# Side-chain replacements in a minibinder against an Aphidomorpha exoribonuclease domain protein

The target is the exoribonuclease phosphorolytic domain-containing protein from Aphidomorpha.

Target sequence: MSEDFLKCQLGFLGNTEGSAYLSQGKSTVSVSVVGPFEPKASKCMYDRATVDVTFRRKTGSITVHDKMLEGIMQSTCEKSLVVEQYPRTAIVVTVQEMQDRGNLLSTCLNASCMALMNSGIAMHHLYAAVSCAVTENEEIILNPDESQINSSVAYFTLVFTNSETRFLLTSHTTGEFSQTTYMECMNKCYAASKEVFKFYENVIKKSYIFN

Starting binder sequence: RLHFVIEAPENPEELLEKMRQYAKEMDDEEAKYSARFAVILAVALFYFQHGDPIENPEDAKELEELYDKVVGV

Structure prediction before any mutation:
């Protein structure tokens, strides 16, 4: 993974508890985190926080694919936040597409993790998403560009954590592939996820120095 | 293209519950293809995280029988 693949600015929005502006490859996403705050009674849960994730396209109407992406982010945020520590509150995560040139799901997931870290809300673990594509020759391309994704026979995004007891959360797949190819993809994505977690650490350090 | 979102099973009981659910879907001619693929992915995710974690022989036998029912034919 090249040094220019991931770039992030934390805390760029003044009226939020946390925010992250992430460029991953040629895709860019903005995430804001608001809360914990007291929601309307209809959204209030007595024993945990309500987590609401909204995805916003740069232009045009939200699609079925965008709703699926929103759902994956919703589930990931809920599993990762210590929601039981924030009863009768809401945590609102807004994910804004700035540019989509491939790997939008993994970019949104990684940006949301960074925004949540910046917010200071308690988390069970951090999470990192990595994508890969499979060619017609069953070759595996890690962090594929938009052209490689479009020509692929299969495309995966895998979500890992830095927890030893639950280091794999979710698999999103499209297309058709062999079990052997899938296992090889998981191994490569797992190894690459460690570089994403290293990137998180580096950004946090730089943020403290220049704040 | 078909999209599959699979949450990784945390333990053998959760894996078996998912597999039993997918096995019921084999009775639905429209759901068979998706159910077969989902079983392959769920098992792969589970064993990637846990290695060889099934110690209970009854659970291991049930897993093998469900896998064969859905995938192994």
């Amino acid at each position: 993974m090249s040094e220019d693949f991931l770039k992030c600015q934390l805390g760029f929005l003044g009226n939020t508890e946390g925010s992250a502006y992430l460029s991953q490859g040629k895709s860019t996403v903005s995430v804001s985190v608001v809360g914990p705050f007291e929601p309307k009674a209809s959204k209030c849960m007595y024993d945990r926080a309500t987590v609401d994730v909204t995805f916003r396209r740069k232009t045009g109407s939200i699609t079925v694919h965008d709703k699926m992406l929103e759902g994956i982010m919703q589930s990931t945020c809920e599993k990762s936040l210590v929601v039981e520590q924030y009863p009768r509150t809401a945590i609102v995560v807004t994910v804004q597409e700035m540019q989509d040139r491939g790997n939008l799901l993994s970019t949104c997931l990684n940006a949301s993790c960074m925004a949540l870290m910046n917010s200071g809300i308690a988390m069970h673990h951090l999470y990192a998403a990595v994508s890969c594509a499979v060619t017609e020759n069953e070759e595996i391309i890690l962090n594929p560009d938009e052209s490689q994704i479009n020509s692929s026979v299969a495309y995966f995004t895998l979500v890992f954590t830095n927890s030893e007891t639950r280091f794999l959360l979710t698999s999103h797949t499209t297309g058709e592939f062999s079990q052997t190819t899938y296992m090889e993809c998981m191994n490569k994505c797992y190894a690459a996820s460690k570089e994403v977690f290293k990137f998180y650490e580096n950004v946090i350090k730089k943020s403290y120095i220049f704040n | 293209r078909l999209h599959f979102v699979i949450e990784a099973p945390e333990n053998p009981e959760e894996l078996l519950e998912k597999m039993r659910q997918y096995a019921k879907e084999m009775d639905d001619e429209e759901a068979k293809y998706s159910a077969r693929f989902a079983v392959i992915l769920a098992v792969a995710l589970f064993y990637f995280q846990h290695g060889d974690p099934i110690e209970n022989p009854e659970d291991a036998k049930e897993l093998e029988e469900l896998y064969d029912k859905v995938v192994g034919v």

The structures and binding outcomes described here, however plausible, are computed and have not been measured.

## Round 1: p.Arg1Ser

The replacement p.Arg1Ser, at the binder's N-terminus, is inferior by the score to the starting design. The original arginine hydrogen-bonds to the backbone of target Ser152 and rests against target Gly175, whereas the variant has no reliably modelled position on the target. Serine may be too short to make these contacts. The starting design remains the parent sequence, the best so far and the basis for the next replacement.

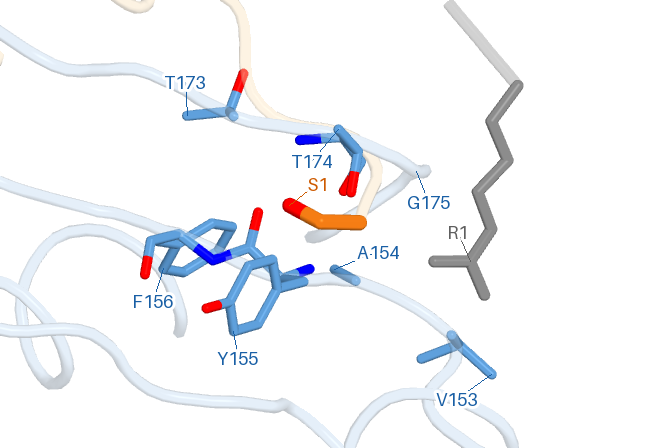
Binder p.Arg1Ser is overlaid on the parent pose, with the old side chain gray, the new one orange and target residues, including Val153, Thr174 and Gly175, blue. These views use one predicted model apiece and draw its polar contacts as dashes; the description keeps to bonds found in a majority of the models.

## Round 2: p.Leu41Tyr

In the binder's second helix, p.Leu41Tyr is predicted to be damaging and is not kept. Leucine lies against two target aromatics, Phe177 and Tyr182. With tyrosine the complex becomes uncertain, possibly because a larger, rigid ring with a polar hydroxyl fits poorly into this hydrophobic space.

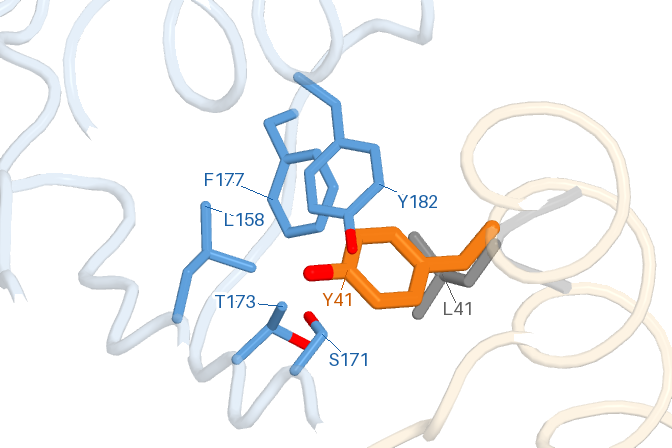
Binder p.Leu41Tyr is overlaid on the parent pose near target Thr173, Phe177 and Tyr182.

## Round 3: p.Phe37Ile/p.Gln49Ala

The pair p.Phe37Ile/p.Gln49Ala, both in the second helix, is inferior by the score, so the parent sequence stands. In the parent, binder Phe37 touches target Phe177, while binder Gln49 contacts target Phe167 and hydrogen-bonds to the backbone of target Leu168. Alanine cannot supply a side-chain hydrogen bond, which may matter. However, the variant cannot be placed with confidence, and the two effects cannot be separated.

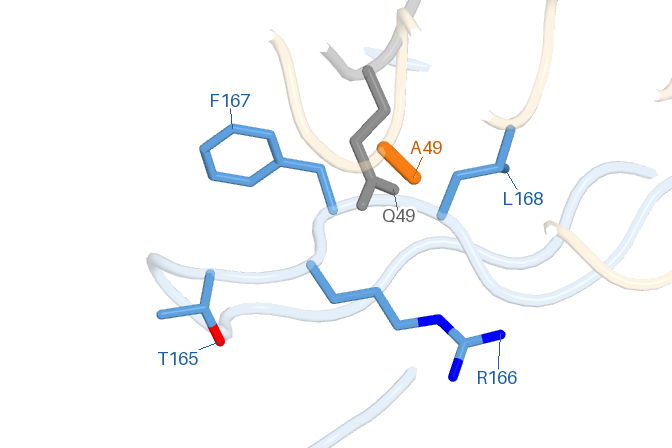
Binder p.Gln49Ala is shown with target Arg166, Phe167 and Leu168.

## Round 4: p.His3Leu/p.Phe4Asp

Changing the binder's first strand with p.His3Leu/p.Phe4Asp is predicted to be damaging, and both replacements are dropped. Binder His3 hydrogen-bonds to target His172 and lies against target Met68 and Thr174, while binder Phe4 pairs backbone to backbone with target Thr173. No dependable complex emerges for the variant. Leucine lacks a polar side chain and aspartate is generally a poor strand former, so either could contribute.

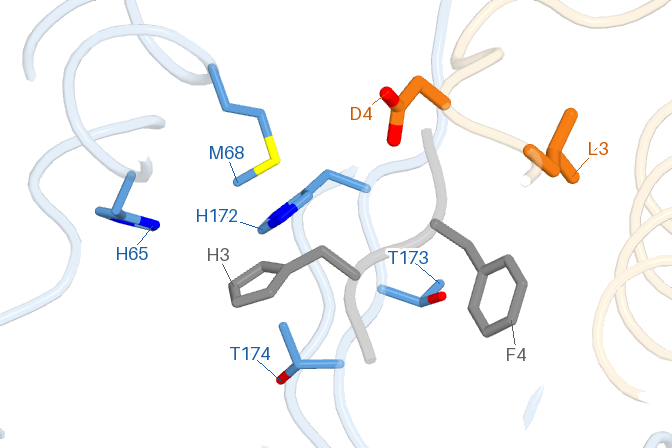
Binder p.His3Leu/p.Phe4Asp is overlaid on the parent pose beside target Met68, His172, Thr173 and Thr174.

## Round 5: p.Val5Met

Further along the strand, p.Val5Met is inferior by the score and is set aside. Valine sits against target Met68, Ile72 and His172, but the contacts of methionine are unresolved. A compact, branched side chain favors strand geometry and may fill this patch better than a long, flexible one.

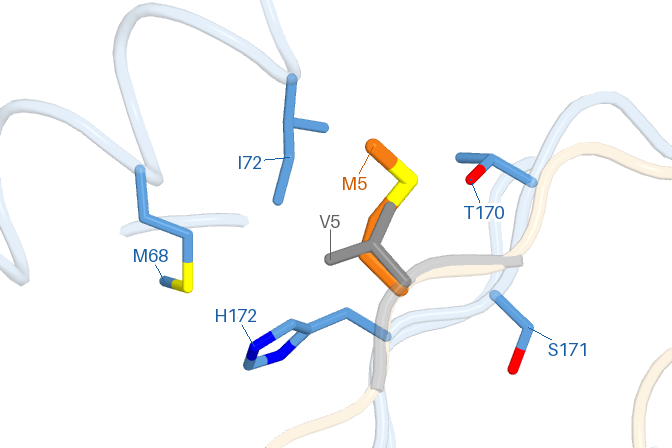
Binder p.Val5Met appears with target Met68, Ile72 and His172.

## Round 6: p.Phe48His/p.Tyr67Phe

Together, p.Phe48His/p.Tyr67Phe are predicted to be damaging, leaving the parent sequence unchanged. Binder Phe48, in the second helix, spans target Phe167, Met183, Met186, Asn187 and Tyr190. Binder Tyr67, in the third helix, only grazes target Gln179. The variant's binding mode is uncertain. A smaller, polar ring at position 48 could suit that largely hydrophobic surface poorly, although this round does not isolate it.

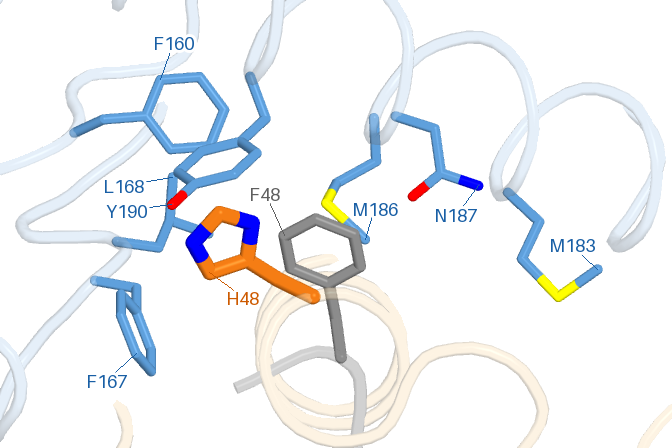
Binder p.Phe48His is shown among target Phe167, Met183, Met186 and Tyr190.

## Round 7: p.Phe48Ile/p.Gln49His

By the score, p.Phe48Ile/p.Gln49His is inferior to the parent sequence, which is retained. The replacements remove both the aromatic ring facing target Met186 and Tyr190 and the amide at the backbone of target Leu168. Isoleucine may cover less surface and histidine may present its polar atoms at the wrong angle, but there is no trustworthy model of the variant complex to decide between them.

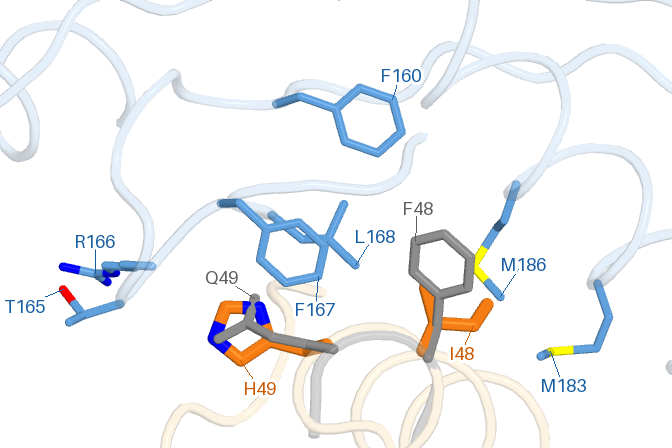
Binder p.Phe48Ile/p.Gln49His is overlaid on the parent pose near target Phe167, Leu168, Met183 and Met186.

## Round 8: p.Ala8Asp

In the loop after the binder's first strand, p.Ala8Asp is predicted to be damaging and is discarded. Alanine touches target Leu168 and shares a backbone hydrogen bond with target Leu169. The aspartate variant finds no convincing placement, perhaps because a charge is costly to bury beside these leucines.

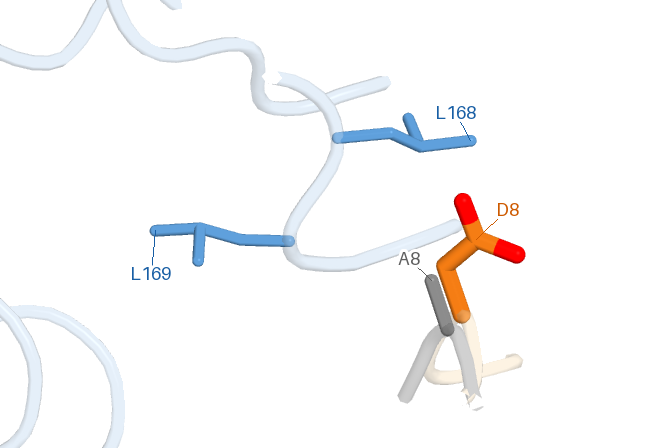
Binder p.Ala8Asp is overlaid on the parent pose next to target Leu168 and Leu169.

## Round 9: p.His3Glu/p.Glu10His

The strand and loop combination p.His3Glu/p.Glu10His is far superior by the score and becomes the parent sequence. Binder Glu3 preserves the hydrogen bond to target His172 and the packing against target Met68 and Thr174, and adds a hydrogen bond to target His65. A carboxylate can accept bonds from both histidines, which plausibly suits this site.

Binder His10 gives up the salt bridge with target Arg166, but hydrogen-bonds to that residue, still rests against it, and also bonds to the backbone of target Leu168. Elsewhere, binder Leu45 reaches target Tyr182, and binder Gln49 gains a bond to the backbone of target Phe167. The improvement cannot be assigned to either replacement alone.

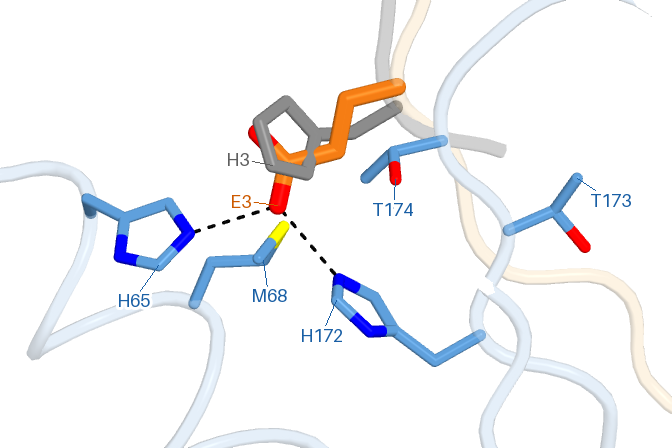
Binder p.His3Glu is shown with target His65, Met68, His172 and Thr174.

## Round 10: p.Glu3Gln/p.Leu41Gln

Introducing two glutamines with p.Glu3Gln/p.Leu41Gln is predicted to be severely damaging, and neither is carried forward. The binder loses its charge beside target His65 and His172, and acquires a polar amide where leucine meets target Phe177 and Tyr182. Either change could be responsible, and the modelled complex is too uncertain to assign new contacts.

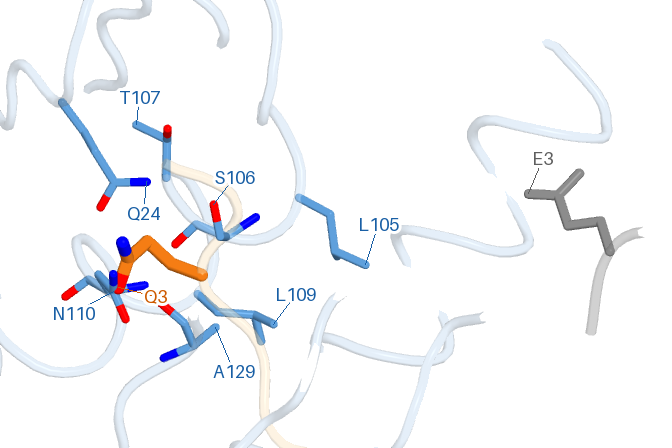
Binder p.Glu3Gln is overlaid on the parent pose, with target Gln24, Leu105, Ser106 and Asn110 among the residues drawn.

## Round 11: p.Phe37Leu

The second-helix replacement p.Phe37Leu is predicted to be tolerated, roughly matching the parent sequence without displacing it. Phenylalanine contacts target Phe177, whereas leucine has no consistent partner. The hydrogen bond from binder Tyr33 to target Glu176 also disappears, as does the contact of binder Leu45 with target Tyr182. The level outcome suggests that these interactions contribute little here.

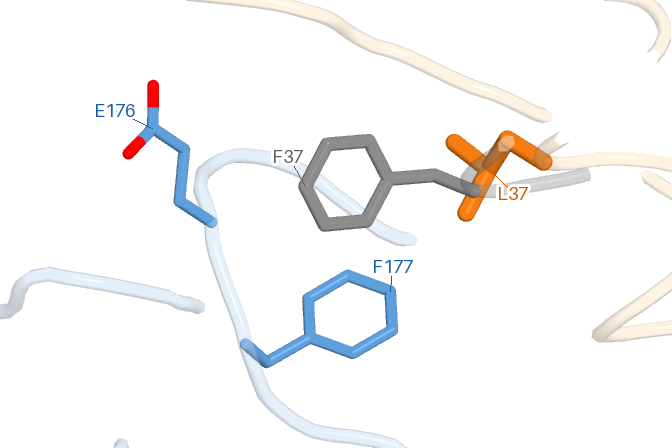
Binder p.Phe37Leu appears beside target Glu176 and Phe177.

## Round 12: p.Gln49Asn

Shortening an amide side chain with p.Gln49Asn is predicted to be advantageous, and the variant becomes the parent sequence. Asparagine keeps the hydrogen bonds to the backbones of target Phe167 and Leu168 and the contact with target Arg166, although it no longer lies against Phe167.

Nearby, binder Phe48 gains contacts with target Phe160 and Leu168. Binder Ala8 gains a backbone hydrogen bond to target Arg166 but loses its packing against target Leu168 and Leu169, and binder Leu45 leaves target Tyr182. One interpretation is that the shorter side chain satisfies the same backbone groups while letting the helix settle more favorably.

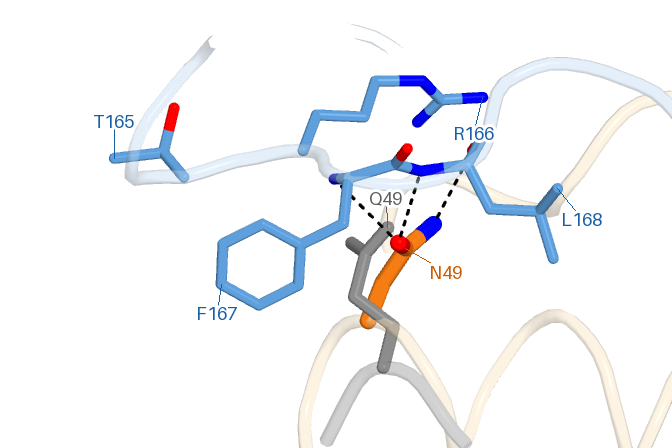
Binder p.Gln49Asn is shown with target Arg166, Phe167 and Leu168.

## Round 13: p.Val5Asp

The strand replacement p.Val5Asp is far inferior by the score and is rejected. It puts a carboxylate where valine meets target Met68, Ile72 and His172, and no reliable bound arrangement results. Burying a charge and weakening the strand are both likely costs. Taken with the methionine result, this suggests that binder position 5 needs both hydrophobicity and a compact shape.

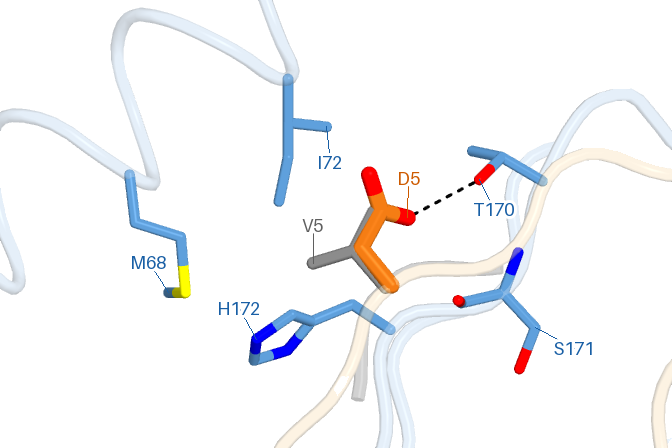
Binder p.Val5Asp appears with target Met68, Ile72 and His172.

## Round 14: p.Tyr33Lys/p.Leu45Met

With p.Tyr33Lys/p.Leu45Met in the second helix, the design is superior by the score and takes over as the parent sequence. Binder Lys33 forms a salt bridge with target Glu176 in place of the tyrosine hydrogen bond. Binder Met45 keeps the contacts with target Leu168 and Ser171 and extends to target Thr170, while binder Ala44 gains a contact with target Met186. Charge pairing and longer hydrophobic reach are both plausible benefits, but neither is tested alone.

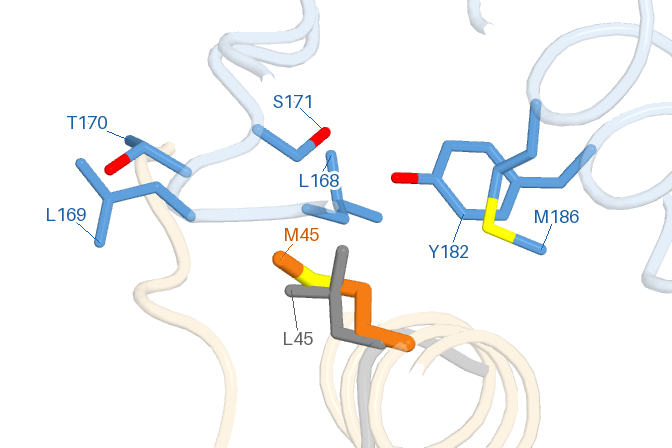
Binder p.Leu45Met is shown near target Leu168, Thr170, Ser171 and Met186.

## Round 15: p.Ala8Leu

Enlarging a loop residue with p.Ala8Leu is predicted to be damaging, so alanine stays. Leucine retains the backbone bond with target Leu169, but leans on target Arg166 and Leu168 instead of Leu169. Binder Met45, Phe48 and Asn49 gain contacts with target Tyr182, Asn187 and Phe167, respectively, while binder Ala44 loses target Met186 and binder Phe48 loses target Leu168.

These exchanges do not clearly explain the outcome. Since aspartate is also unfavorable here, the loop may prefer a small side chain.

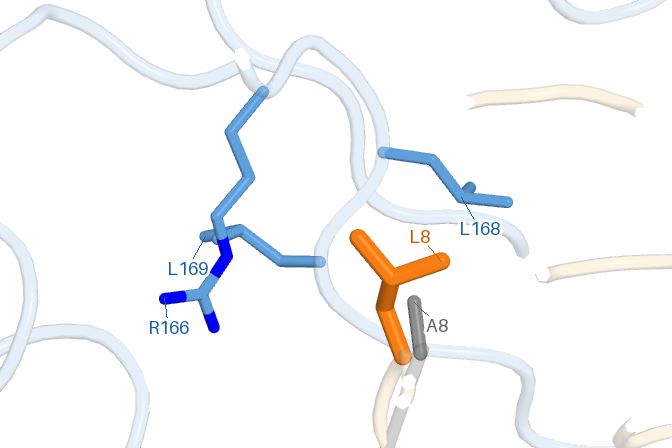
Binder p.Ala8Leu appears beside target Arg166, Leu168 and Leu169.

## Round 16: p.Phe37Leu

Applied to the current parent sequence, p.Phe37Leu is about equivalent by the score and is not adopted. This time both phenylalanine and leucine lie against target Glu176 and Phe177. Leucine is thus tolerated with or without steady contacts, suggesting that an aromatic ring is dispensable at binder position 37.

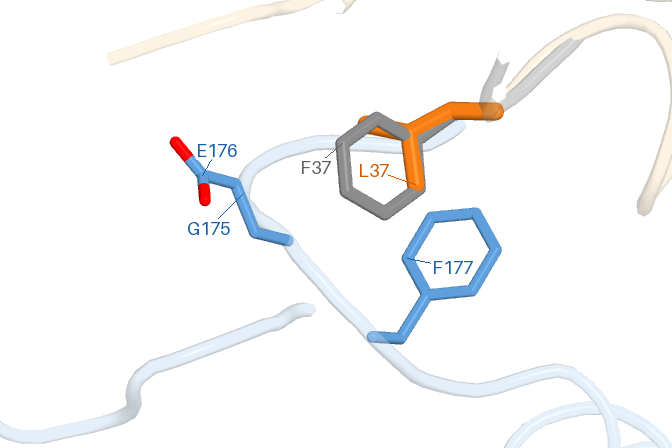
Binder p.Phe37Leu is shown with target Gly175, Glu176 and Phe177.

## Round 17: p.Phe4His

In the first strand, p.Phe4His is predicted to be advantageous and is kept. Histidine maintains the backbone pairing with target Thr173 but loses the packing that phenylalanine makes against it. Binder Ala44 also loses its contact with target Met186, so the contacts do not account for the gain. A smaller, more polar ring may simply suit this position better.

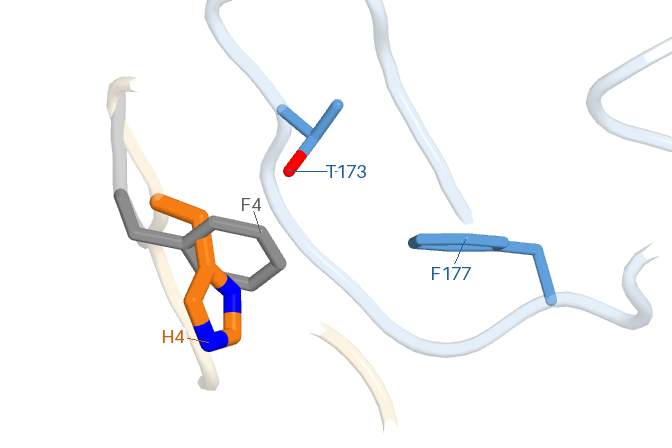
Binder p.Phe4His appears with target Thr173 and Phe177.

## The design with p.His3Glu/p.Phe4His/p.Glu10His/p.Tyr33Lys/p.Leu45Met/p.Gln49Asn

The best design overall combines the replacements from rounds 9, 12, 14 and 17. It is far superior to the starting design by the score, and its interface is modelled with confidence.

Final binder sequence: RLEHVIEAPHNPEELLEKMRQYAKEMDDEEAKKSARFAVILAVAMFYFNHGDPIENPEDAKELEELYDKVVGV

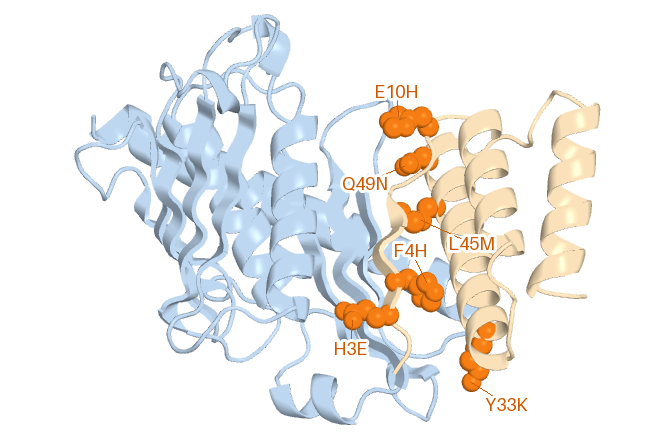
The whole final complex is shown with the target pale blue, the binder pale orange and the side chains that differ from the start as orange spheres.

## What the predictions favor against this target

The predictions favor a binder strand, with its flanking loop residues, that pairs through the backbone at positions 2, 4, 6 and 8 with target Gly175, Thr173, Ser171 and Leu169. Along this segment, they prefer binder Arg1 reaching target Ser152, a compact Val5 against target Met68 and Ile72, histidine at position 4 and a small residue at position 8. Binder Glu3, facing target His65 and His172, is favored jointly with binder His10 beside target Arg166.

On the second helix, the preferred hydrophobic residues are binder Leu41 against target Phe177 and Tyr182, and binder Phe48 against target Phe160, Leu168, Met186 and Tyr190. The short amide of binder Asn49 suits the backbone of target Phe167 and Leu168. Binder Lys33, opposite target Glu176, is favored jointly with binder Met45, which lies across target Leu168, Thr170 and Ser171. Binder position 37 accepts phenylalanine or leucine.

The predictions argue against serine at binder position 1, methionine or especially aspartate at 5, aspartate or leucine at 8, and tyrosine at 41. Leucine or glutamine at 3, aspartate at 4, glutamine at 41, histidine or isoleucine at 48, and alanine or histidine at 49 also look unfavorable, although that evidence comes only from paired replacements.